The target was a helix-turn-helix transcriptional regulator from Arcobacteraceae: MTSTLNDKKETPKYMRATQLVKHLGIGKSTLYYYIKENKIPKGKKISERVVVFEVAEVEKALFGEELSNG

The starting design was an 85-residue minibinder: GIHEYLVDIRVYDRRTGKKLAELIIGFPVESESDYRELINIIRMFAEHYEEKYRNYKLRFEIIMDRDGRKATYTGNTARSVINQL

The site was rich in basic residues. The binder's strand 2 ran past target Thr18, Lys28, Tyr32, Lys42, Lys45 and Val51, while its helix 1 lay against target Ser29, Tyr32, Tyr33, Ile35 and Lys36. All structures and changes in binding were computed, not measured. Each variant made one substitution in the running best, and only improvements were carried forward.

The first variant changed glutamate 37 to histidine in helix 1, where the glutamate had hydrogen-bonded to the side chain and backbone of target Ser29. With histidine, the modelled complex seemed more loosely bound. No reliable pose emerged, but losing those hydrogen bonds was a plausible cause.

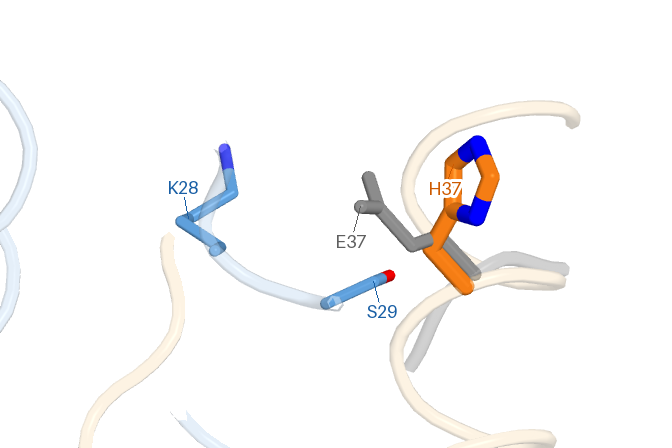
Glutamate 37 (gray) to histidine (orange), overlaid on the earlier pose, with target Lys28 and Ser29 in blue. Dashes in these pictures mark polar contacts in a single prediction; the text goes by what most predictions agree on, which may be fewer bonds.

Alanine 46 to valine altered a helix 1 residue with no lasting target contact. The binder was predicted to bind more readily, and this became the running best. Valine made no lasting contact either, so the benefit may have come from packing within the binder.

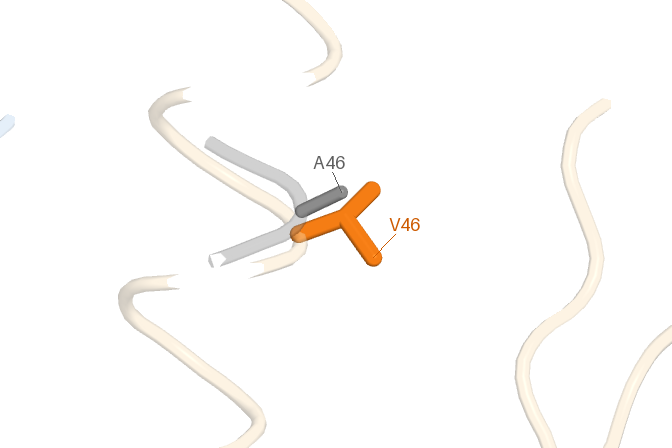
Alanine 46 to valine, with no target residue close enough to draw.

On strand 2, glutamate 22 to glutamine neutralized a residue whose backbone hydrogen-bonded to target Lys42. The substitution was expected to weaken binding. That bond survived, so the contacts did not explain the loss, though negative charge may have helped near so basic a surface.

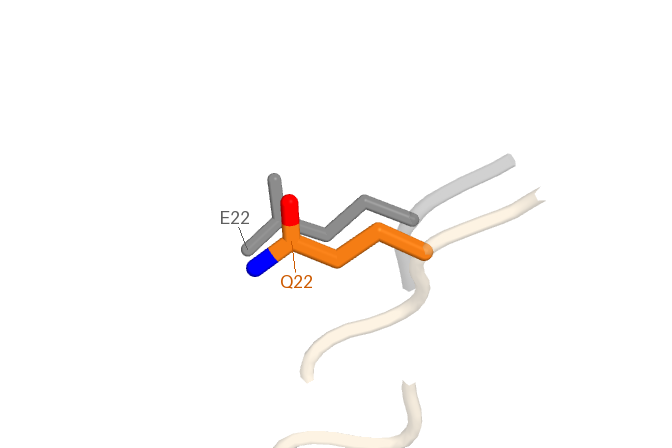
Glutamate 22 to glutamine, with no target residue in view.

Isoleucine 24 to leucine reshaped a strand 2 side chain that rested on target Lys45 and Val51. The modelled complex seemed about as tightly bound. Leucine kept only the Val51 contact, suggesting that packing against Lys45 was dispensable.

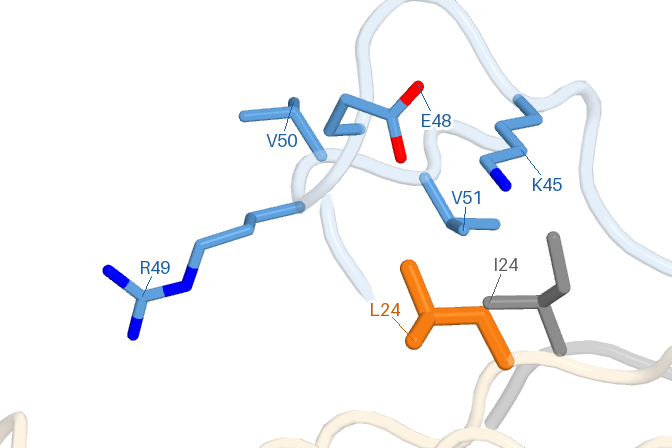
Isoleucine 24 to leucine, near target Lys45, Glu48, Arg49 and Val51.

Next door, leucine 23 to glutamine put a polar group where leucine had leaned on target Lys42. The binder was predicted to bind much as before. Glutamine only grazed target Ile35 and Lys42, so close hydrophobic contact here probably contributed little.

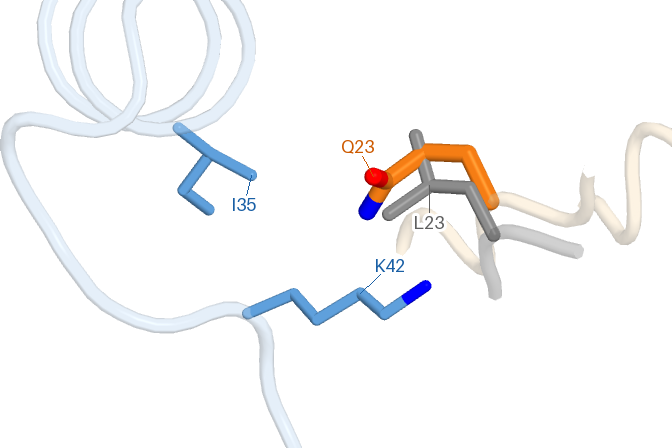
Leucine 23 to glutamine, beside target Ile35 and Lys42.

Isoleucine 24 to glutamate brought a charge to the position touching target Lys45 and Val51. It was expected to leave binding roughly unchanged. Glutamate lay against Lys45 without forming a salt bridge and lost Val51, while binder Leu6 and Pro28 stopped packing against target Arg49 and Lys28, respectively. The contacts did not show why these losses were tolerated.

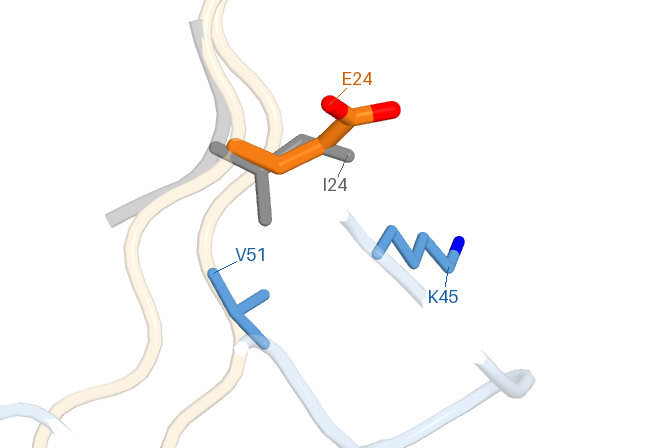
Isoleucine 24 to glutamate, with target Lys45 and Val51.

In strand 4, alanine 71 to valine enlarged a residue that had no stable target contact. The computed complex seemed about as tightly bound. Valine also found no target partner, consistent with a position outside the interface.

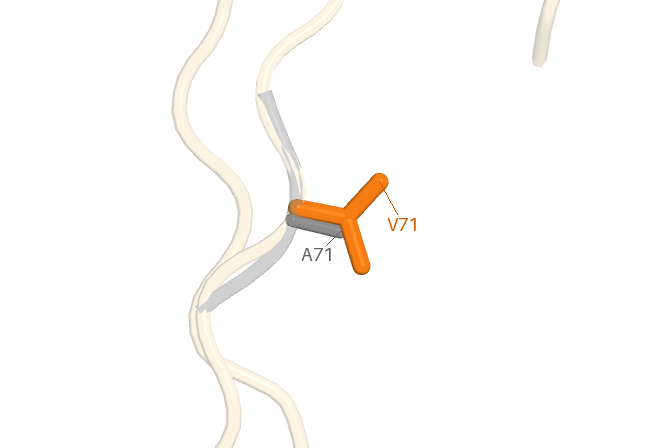
Alanine 71 to valine, with no target residue near enough to show.

Leucine 23 to tyrosine placed an aromatic ring at the contact with target Lys42. The binder was predicted to bind far less readily and could not be placed with confidence. Since glutamine had been tolerated, the ring's bulk was a likelier problem than its polar hydroxyl.

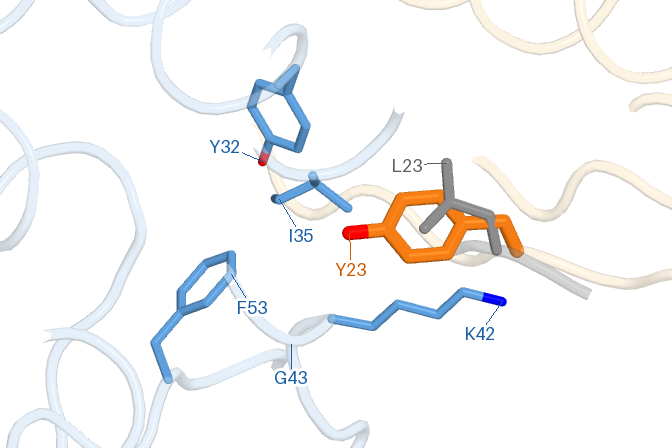
Leucine 23 to tyrosine, among target Tyr32, Ile35, Lys42 and Phe53.

Phenylalanine 27 to lysine replaced a strand 2 ring that lay against target Lys28 and Tyr32. This was expected to weaken binding greatly, and no dependable pose was found. The substitution probably both removed aromatic packing and set a repelling charge beside Lys28.

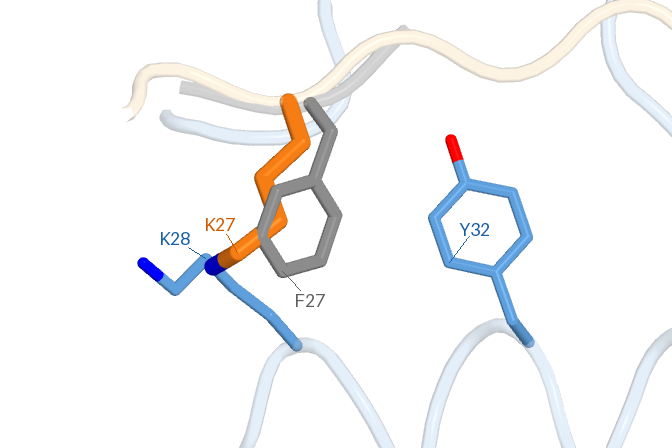
Phenylalanine 27 to lysine, overlaid on the earlier pose, with target Lys28 and Tyr32.

Glycine 26 to aspartate added a side chain where strand 2 made a backbone hydrogen bond to target Tyr32. With aspartate, the modelled complex seemed far more tightly bound, and this variant, retaining Val46, became the running best. Asp26 kept the backbone bond and formed a salt bridge with target Arg16. That pairing likely drove the gain, despite binder Arg10 now lying near the like charge of target Lys45.

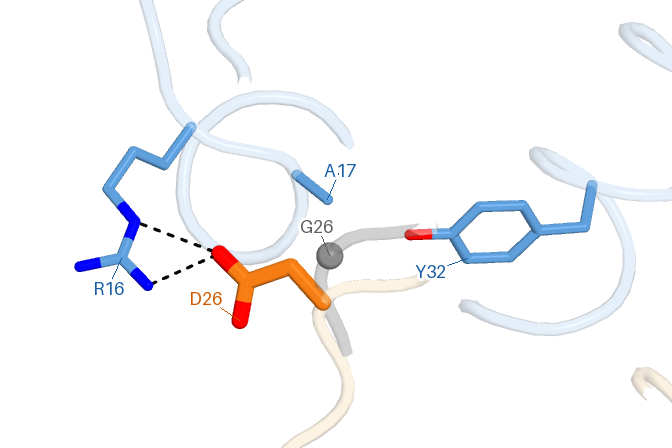
Glycine 26 to aspartate, with target Arg16, Ala17 and Tyr32.

Proline 28 to glutamate changed a strand 2 residue that touched target Thr18 and Lys28 and made a backbone hydrogen bond to the latter. The binder was predicted to bind much as before. Glutamate only brushed both residues. Salt bridges from binder Glu22 and Asp34 to target Lys45 and Lys28 gave way to ones from binder Glu4 and Lys70 to target Arg16 and Glu48, perhaps an even trade.

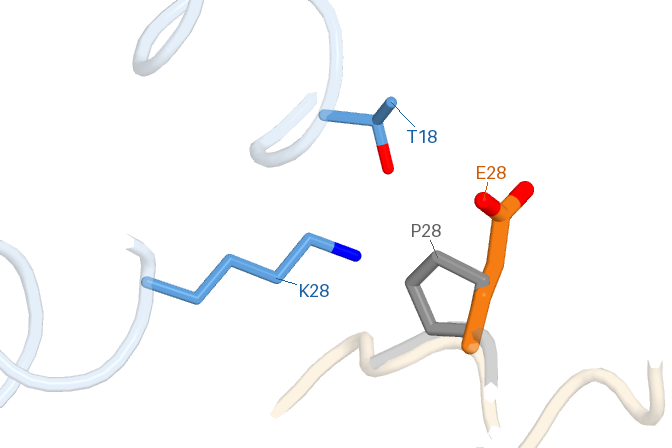
Proline 28 to glutamate, beside target Thr18 and Lys28.

Isoleucine 24 to leucine was tried again with Asp26 present, the isoleucine still touching target Lys45 and Val51. It was expected to leave binding about the same. Leucine kept both contacts this time, and although salt bridges shifted elsewhere, the two isomers appeared interchangeable.

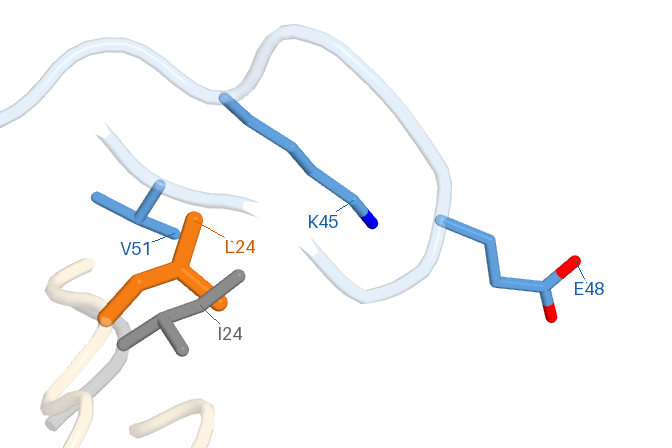
Isoleucine 24 to leucine, with target Lys45, Glu48 and Val51.

In helix 1, isoleucine 41 to tyrosine enlarged a side chain seated against target Ser29 and Tyr32. The modelled complex seemed more loosely bound. Tyrosine kept those contacts, reached target Lys28 and hydrogen-bonded to the Ser29 backbone, but binder Asp26 lost its backbone bond to Tyr32, and binder Glu22 its salt bridge to target Lys45. The ring may have gained its contacts by displacing strand 2.

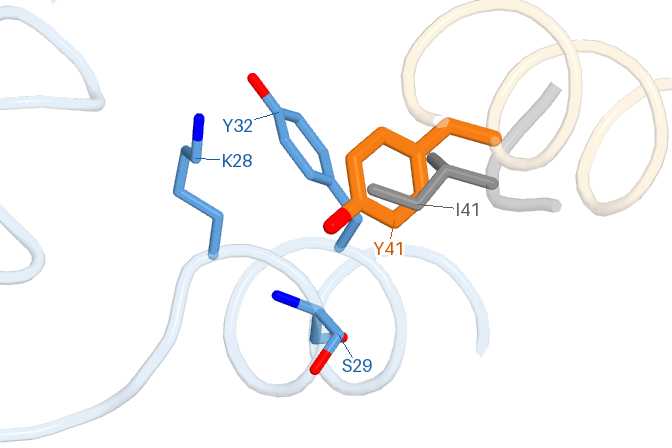
Isoleucine 41 to tyrosine, with target Lys28, Ser29 and Tyr32.

Aspartate 26 to glutamate lengthened the residue that paired with target Arg16 and bonded through its backbone to target Tyr32. The binder was predicted to bind more readily, giving a new running best. Glutamate preserved both interactions and also packed against Arg16, plausibly through its extra methylene. Binder Phe27 gained contact with Tyr32 as binder Met44 lost it, and binder Glu37 loosened its hold on target Ser29.

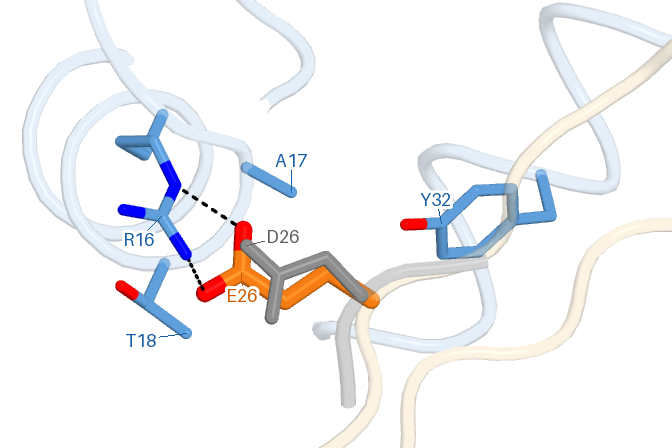
Aspartate 26 to glutamate, with target Arg16, Ala17, Thr18 and Tyr32.

Isoleucine 25 to tyrosine altered a strand 2 residue resting on target Tyr32. The substitution was expected to weaken binding. The Tyr32 contact remained, but target Val51 now met binder Glu26 instead of Ile24, and binder Glu22 lost its salt bridge to target Lys45. The larger ring probably shifted the strand.

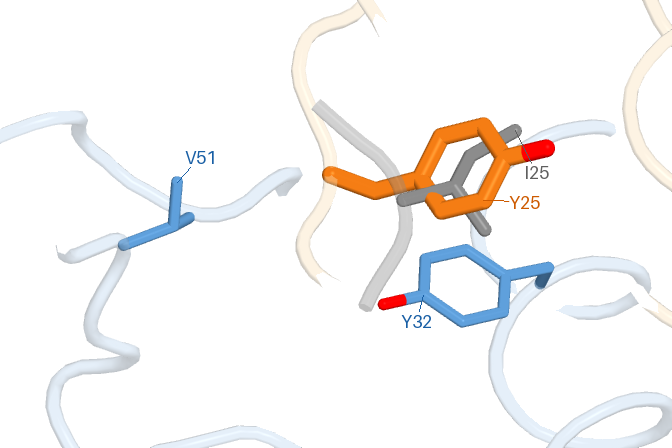
Isoleucine 25 to tyrosine, with target Tyr32 and Val51.

Histidine 48 to tyrosine exchanged rings where helix 1 touched target Lys36. The computed complex seemed about as tightly bound. Tyrosine made the same contact, suggesting that either ring could support the lysine's aliphatic chain.

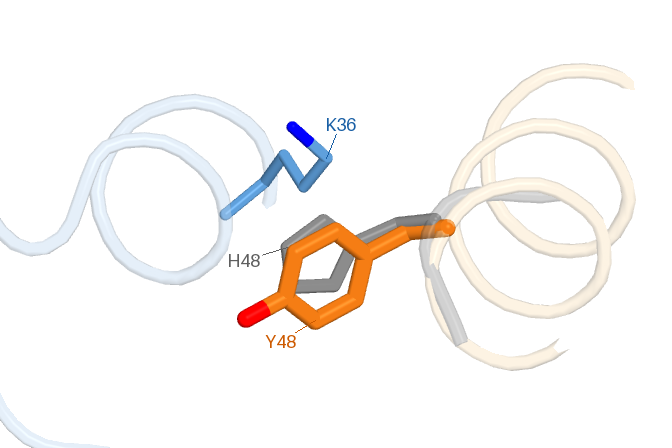
Histidine 48 to tyrosine, beside target Lys36.

Phenylalanine 45 to glutamine replaced a helix 1 ring nestled among target Tyr32, Ile35 and Lys36. The binder was predicted to bind far less readily, and its placement became uncertain. A smaller, polar amide presumably could not cover this hydrophobic patch.

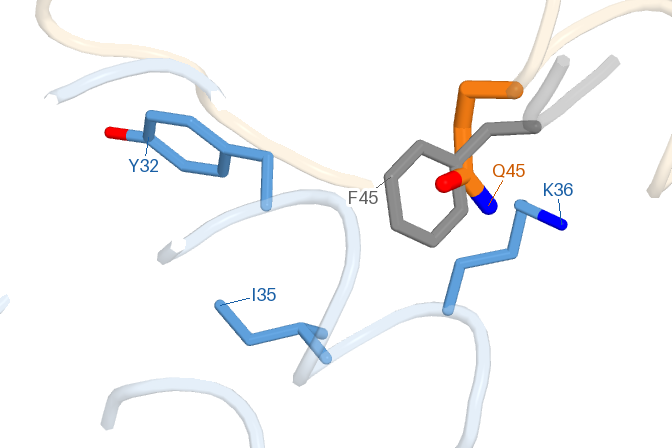
Phenylalanine 45 to glutamine, with target Tyr32, Ile35 and Lys36.

Glutamate 26 to asparagine put a shorter, neutral residue at the contacts with target Arg16 and Tyr32. This was expected to weaken binding greatly. The backbone bond to Tyr32 persisted, but the salt bridge and packing with Arg16 vanished, as did binder Pro28's backbone bond to target Lys28. Because the similarly sized aspartate had served well, charge seemed to matter more than length.

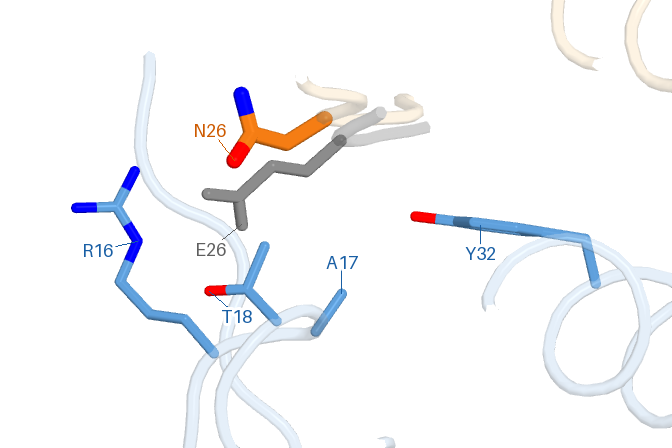
Glutamate 26 to asparagine, with target Arg16, Ala17, Thr18 and Tyr32.

The best design overall, predicted to bind far better than the start, combined alanine 46 to valine with glycine 26 to glutamate: GIHEYLVDIRVYDRRTGKKLAELIIEFPVESESDYRELINIIRMFVEHYEEKYRNYKLRFEIIMDRDGRKATYTGNTARSVINQL

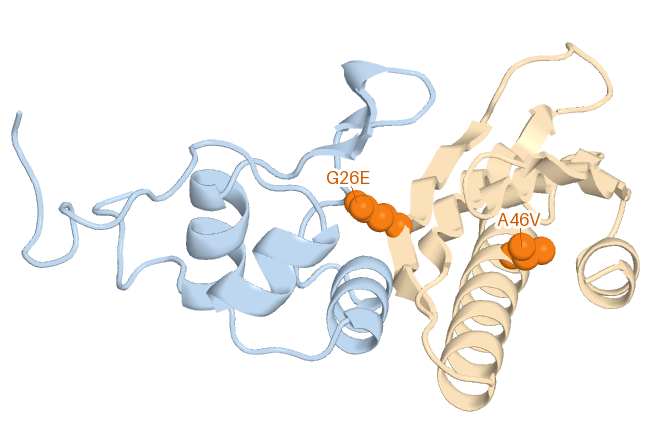
The final complex, with the target pale blue, the binder pale orange, and binder Glu26 and Val46 as orange spheres.

Above all, the predictions favored an acid at binder position 26 facing target Arg16, with glutamate ahead of aspartate. They favored keeping binder Phe27 against target Lys28 and Tyr32, and binder Phe45 against target Tyr32, Ile35 and Lys36, with isoleucines at binder positions 25 and 41 completing the packing around Tyr32. Glutamates at 22 and 37 were preferred to the replacements tried, and valine at 46 helped without steadily touching the target.

Binder positions 24, 28, 48 and 71 tolerated the substitutions tried without predicted gain, as did 23 with glutamine. The predictions argued against bulky tyrosine at 23, 25 or 41, against exchanging either interface phenylalanine for a polar or positive side chain, and against leaving target Arg16 without an acidic partner at position 26.